# Reshaping a nanobody against adenylate kinase

The target was adenylate kinase from Bacillales: MELREVQDLGNLRHKRILIIGSSGAGKSTLSRKLAEQWKLPIVHLDALFWNPGWVPTPKQAFREKIQTKLEGNEWIIDGNFDSTLALRAKYADLIIFLDFPRYLCTYRVFKRAWEYRGKTRPDMGAGCEEKIDLEFAQWVWRFPKDVRPGILKVLREASNVDICILRNPVEVKAFIDTAPSR

The starting binder was this nanobody: QVQLVETGGGLVQAGGSLRLSCVASGGTFSYSAMGWFRQAPGKERDFVAGIILNIGITYYQDSVKGRFTISRDNAKNTVYLQMNSLKPEDTAVYYCKAARRFDGNEKRIKDVWGRGTLVTVSS

Modelled complex:
Amino acid sequence: MELREVQDLGNLRHKRILIIGSSGAGKSTLSRKLAEQWKLPIVHLDALFWNPGWVPTPKQAFREKIQTKLEGNEWIIDGNFDSTLALRAKYADLIIFLDFPRYLCTYRVFKRAWEYRGKTRPDMGAGCEEKIDLEFAQWVWRFPKDVRPGILKVLREASNVDICILRNPVEVKAFIDTAPSR
Amino acid sequence: QVQLVETGGGLVQAGGSLRLSCVASGGTFSYSAMGWFRQAPGKERDFVAGIILNIGITYYQDSVKGRFTISRDNAKNTVYLQMNSLKPEDTAVYYCKAARRFDGNEKRIKDVWGRGTLVTVSS
């Protein structure tokens, strides 16, 4: 089954929106901007995952929390949590997938490290040098192999939902700029 | 390979204030959450405050609500704990903790701890 993208939302009034995508692509920023522009409540999956006291939510309980939010009439839900994507897709009328190329996401990791290069905190008595987080960089590089195929499978199998794929920051900005206030 | 360094501890009189800082190498977006724990003499290490880094939502232990404020500066790879109205009961070693949970890796959370900074509140 071939993936169908929507290039222009037109005057469709989407009310149940998923925002998913590459690490560091700006999912939470986009969701906050759209929530304001479209007057929709926002749910961050990361906020549902963590309980007070730094306690992660067990898998089945987490799915139940998500199910409760999905039963609402209007929402923006951001976050990956791939094991729940198929469930979430059943309730959505729009899925925005931030699908940034691996080289761009990895470049942003190294660019940040470069911008802080040599910025030591000597006033602390023990040096704290900015260092590249290689484990995170490898995760970002492997996202197209390890995570993206599962996302695409769900998107190809989803029905009755519009799919919008944004592939770089320029496309994200253009999407925001053309999204009408509601 | 990544590390957390706490600063800002010290001696303060009851009713005073301190601001703790925790600097994270590797960028704060490498972590899903950061926060503070404390260990008083003879006690176990207890949660104090936490923040989810990409969205800024905060959590507090009940005993510190209204007195402590956790905040972040992602550009500086730093999380702060502003501690006001300090009490002798707040005397402890304060540890910064970060949770490494990358997008798409739901099964594994790796914690990273700092070395700790001592806060002493005199009566």

The site combined an aromatic patch (target F49, W50, W54) with a second surface where target F136 and W139 lay near the acidic D133 and E135. The binder's CDR3 reached both, with help from CDR1, CDR2 and the framework. Numbering is sequential along each chain, not by an antibody scheme. All structures and outcomes here were computed, not measured.

## 1. F102V

F102V was a probable impairment. In CDR3, the phenylalanine had packed against target E135, F136 and W139, whereas valine reached only W139, presumably being too short to span that surface. The starting design remained the current lead.

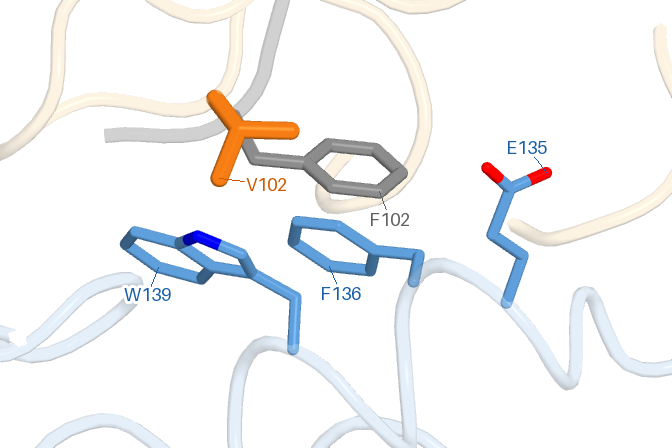
F102V beside target E135, F136 and W139, with the old side chain gray, the new one orange and target residues blue. These views use one predicted model apiece and draw its polar contacts as dashes; a bond that most other predictions lack is treated as absent in the text.

## 2. S32W+N54Q+I55H+R100L

With these swaps, the binder was predicted to bind less strongly. In CDR2, H55 hydrogen-bonded to target H44 but gave up A47, and Q54 bonded to target S28 but no longer to D46. CDR1's W32 found no stable partner, and CDR3's L100 forfeited the salt bridges to target D133 and E135. The blame could not be divided among them.

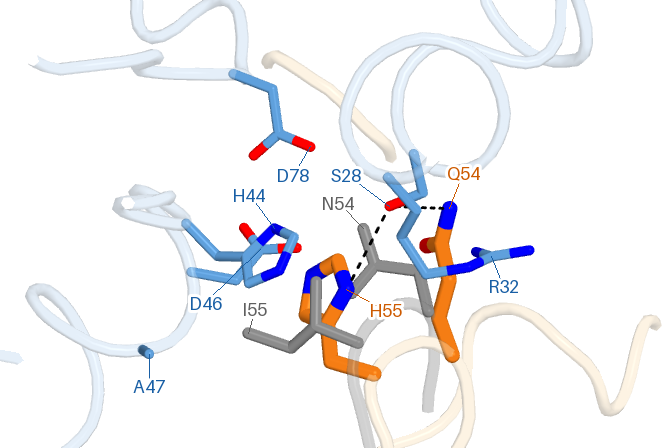
I55H and N54Q near target S28, H44, D46 and A47.

## 3. I52L

In the I52L mutant, the modelled hold was stronger, making it the current lead. This CDR2 side chain kept target A47 and W50 while exchanging D46 for W54. Leucine branches farther from the backbone than isoleucine, which may have fitted it better to the tryptophans.

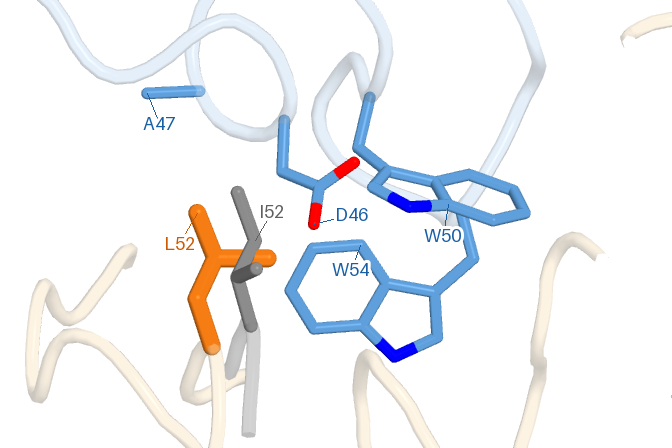
I52L among target D46, A47, W50 and W54.

## 4. I51W

I51W seemed to diminish predicted affinity. Both side chains at this CDR2 position only grazed target W54, so the bulk bought nothing. Binder A99 also lost its packing on that tryptophan, suggesting an indirect disturbance of the loops.

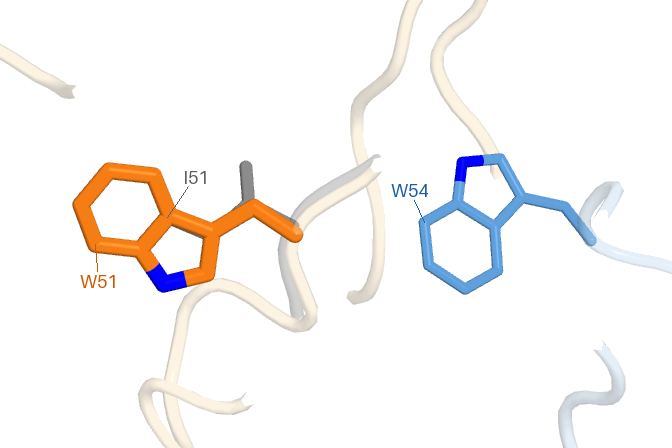
I51W near target W54.

## 5. Y59G

With Y59G, the binder was expected to bind less tightly. The CDR2 tyrosine had rested against target P52 and W54, natural partners for an aromatic ring. Glycine left nothing to pack there, the likely cause of the decline.

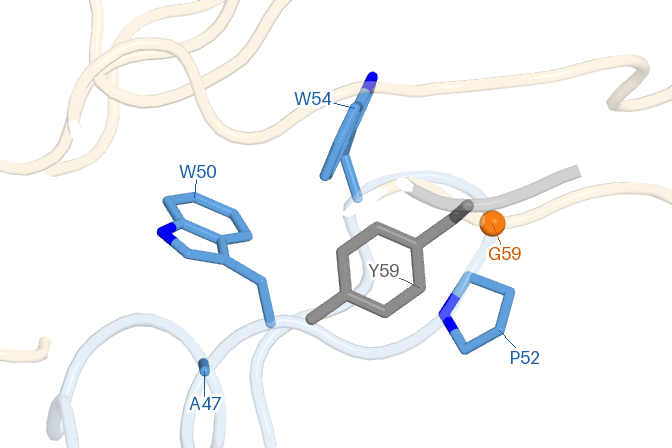
Y59G beside target A47, W50, P52 and W54.

## 6. R101T

Once R101T was made, the computed grip was tighter than the current lead's, and the swap was kept. In CDR3, threonine retained target F49 but surrendered the arginine's salt bridge to D46 and its packing on F81. Binder S32 switched from packing on target W50 to hydrogen-bonding with it. A compact residue may have let the loops settle, but the contacts offered no clear explanation.

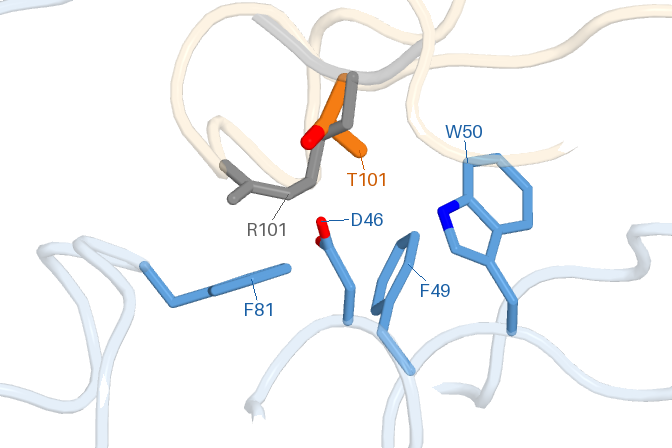
R101T among target D46, F49, W50 and F81.

## 7. A33W

A33W came out as a probable impairment. Like the alanine, the CDR1 tryptophan packed on target W54, but neighboring binder S32 lost its hydrogen bond to target W50. The larger ring may have crowded an already snug fit.

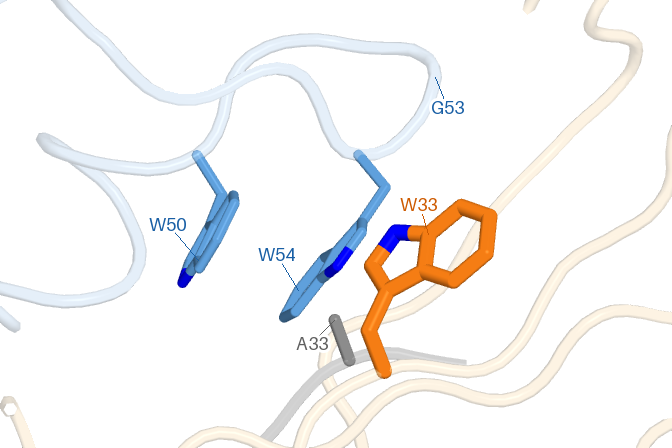
A33W beside target W50, G53 and W54.

## 8. S30G+K97Y+R100L+K110W

This combination was predicted to bind far less strongly, and the pose shifted. CDR1's G30 lost the hydrogen bond to target D133 and the packing on F136. In CDR3, Y97 kept target W54 but dropped a bond to the G53 backbone, while L100 and W110 abandoned their salt bridges. W110 did pack on target I132 and E135, but stripping polar partners from the acidic pair plausibly cost more.

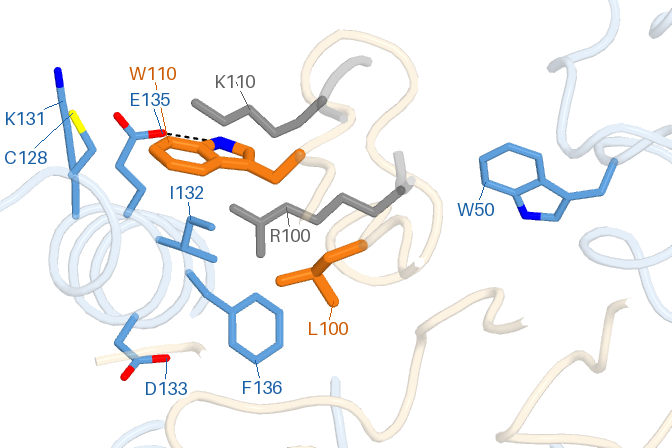
R100L and K110W near target I132, D133, E135 and F136.

## 9. F29Y+S32D+M34V+K107D

In this mutant the predicted hold was stronger, and it became the current lead. CDR3's K107 had lacked a steady partner, whereas D107 formed a salt bridge with target K59. Beside it, binder E106 gained a bridge to target R63 and packing on K59 and F62.

In CDR1, Y29 lost the phenylalanine's packing on target R112 and Y116, and V34, like the methionine, only brushed W54. D32 kept the hydrogen bond to target W50 and added packing, despite lying near the like-charged D46. The new charge pairing in CDR3 was an attractive explanation, though it was not isolated.

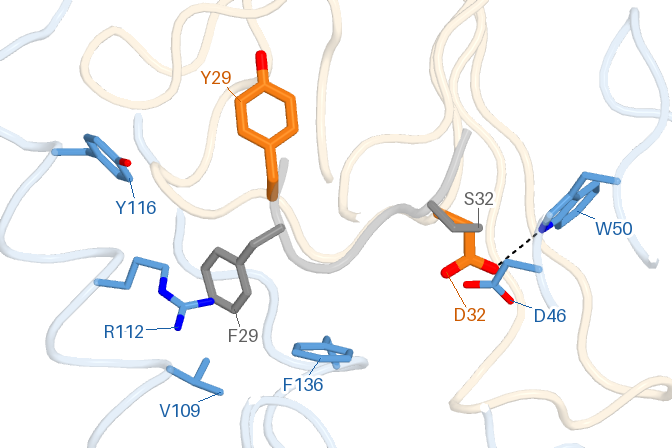
S32D and F29Y with target D46, W50, R112, Y116 and F136.

## 10. G26P+D32S+N54G+R100L

These swaps seemed to diminish computed affinity greatly. In CDR1, P26 gained packing on target K131, I132 and D133, while S32 lacked the hydrogen bond to W50. G54 preserved a backbone bond to target R32. L100 again removed the bridges to target D133 and E135, and binder D103 and E106 lost theirs too. That erosion of charge pairing may have outweighed the added packing.

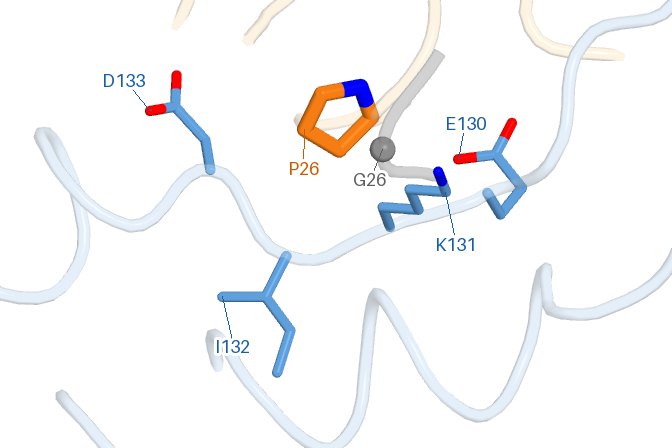
G26P against target E130, K131, I132 and D133.

## 11. G104K

With G104K, binding was expected to be looser. The CDR3 glycine had hardly touched target F81; lysine made a backbone hydrogen bond with it and a salt bridge to D46. However, binder D103 lost its bonds to target S23 and K27, and binder E106 its bridge to R63. Reaching D46 apparently pulled the loop away from better partners.

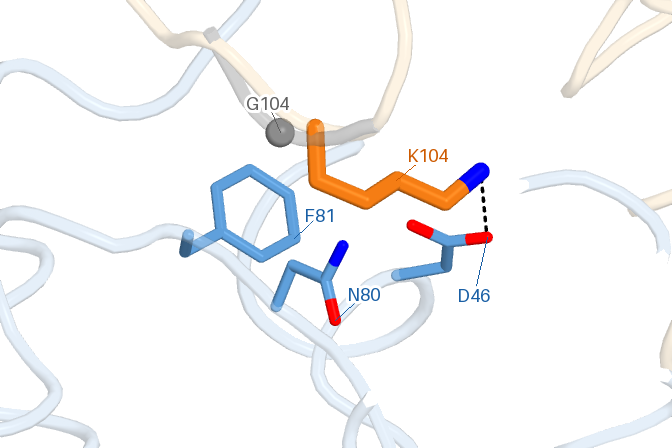
G104K near target D46, N80 and F81.

## 12. G35S+G50I+I51T+N54T

Once these swaps were made, the modelled grip was far looser than the current lead's. CDR1's S35 and CDR2's I50 packed on target W54, which the glycines had only skimmed, but binder L52 lost that contact and D32 its bond to target W50. T51 made no steady contact, and T54 traded target R32 for S28 and D46. Filling the glycine positions may have displaced better packing.

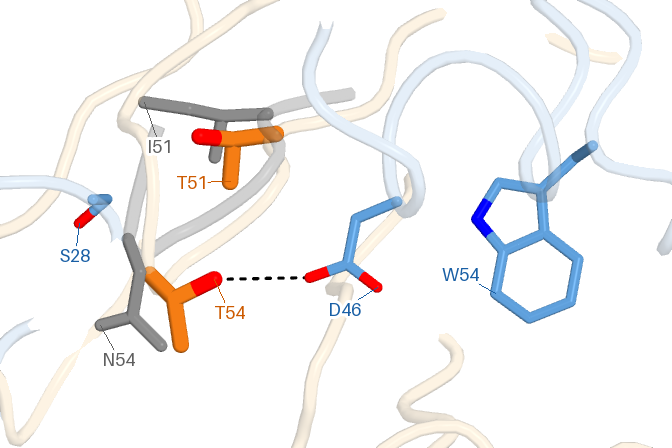
N54T and I51T with target S28, D46 and W54.

## 13. A33W+L52F+D103E+D107E

This mutant was a probable severe impairment, with no reliable pose to inspect. Every swap enlarged a contacting residue: binder A33 and L52 had packed on the tryptophan patch, D103 had engaged target S23, K27 and W139, and D107 had paired with K59. Crowding was plausible, but only A33W had been tried alone.

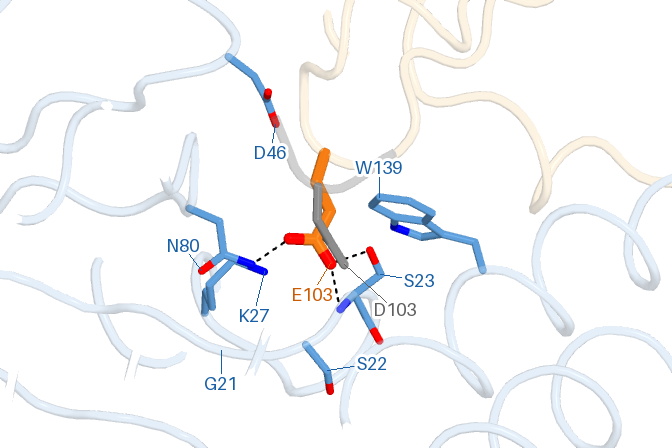
D103E near target S23, K27, N80 and W139.

## 14. V34M

With methionine restored by V34M, the binder was predicted to bind about as strongly. Either residue at this CDR1 position merely grazed target W54, although binder Y29 gained packing on target F136. The earlier M34V swap had therefore probably contributed little. The current lead kept its valine.

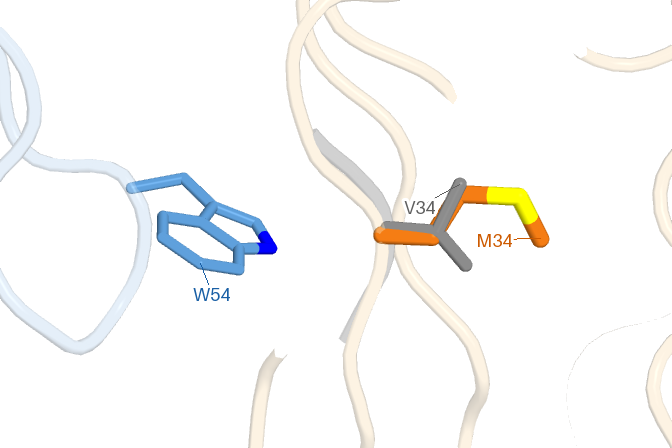
V34M near target W54.

## 15. G35R

In the G35R mutant, the computed hold was far weaker, and no trustworthy pose emerged. The CDR1 glycine had sat at the edge of contact with target W54, where a long, charged side chain probably had neither room nor a partner.

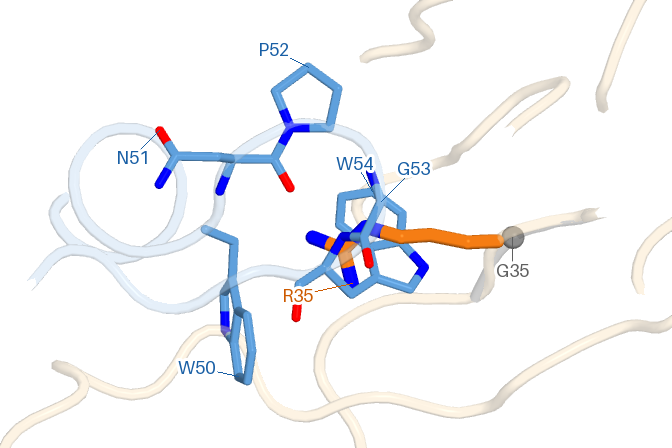
G35R, laid onto the earlier design's pose, beside target W50, P52, G53 and W54.

## The final design

The best design was mutant 9, carrying F29Y+S32D+M34V+I52L+R101T+K107D. It had a confidently modelled interface and was predicted to bind far better than the start.

Its sequence was: QVQLVETGGGLVQAGGSLRLSCVASGGTYSYDAVGWFRQAPGKERDFVAGILLNIGITYYQDSVKGRFTISRDNAKNTVYLQMNSLKPEDTAVYYCKAARTFDGNEDRIKDVWGRGTLVTVSS

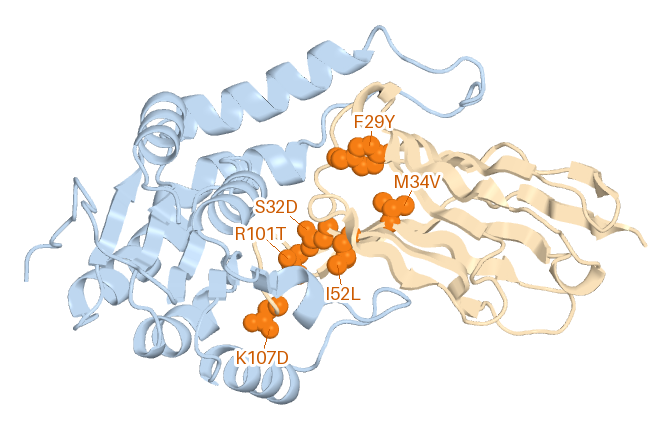
The whole final complex, with the target pale blue, the binder pale orange and side chains that differ from the start as orange spheres.

## What this target wants

The predictions favored a close fit around target F49, W50, P52 and W54: leucine at binder position 52, tyrosine at 59, compact threonine at 101 and small residues at 33 and 35. Bulk at 33, 35 or 51 was disfavored, while 34 accepted valine or methionine. Against target F136 and W139, binder position 102 did better with phenylalanine than valine.

They also favored complementary charges along CDR3, with binder D103, E106 and D107 facing target K27, R63 and K59, and binder R100 and K110 facing the acidic D133 and E135 patch. Every mutant containing R100L fared worse, though that swap never came alone.

Target D46 did not appear worth chasing: the binder improved in the predictions when it lost a salt bridge there and declined when it gained one. New contacts were generally disfavored when they came at the expense of the tryptophan packing or the other CDR3 charge pairs.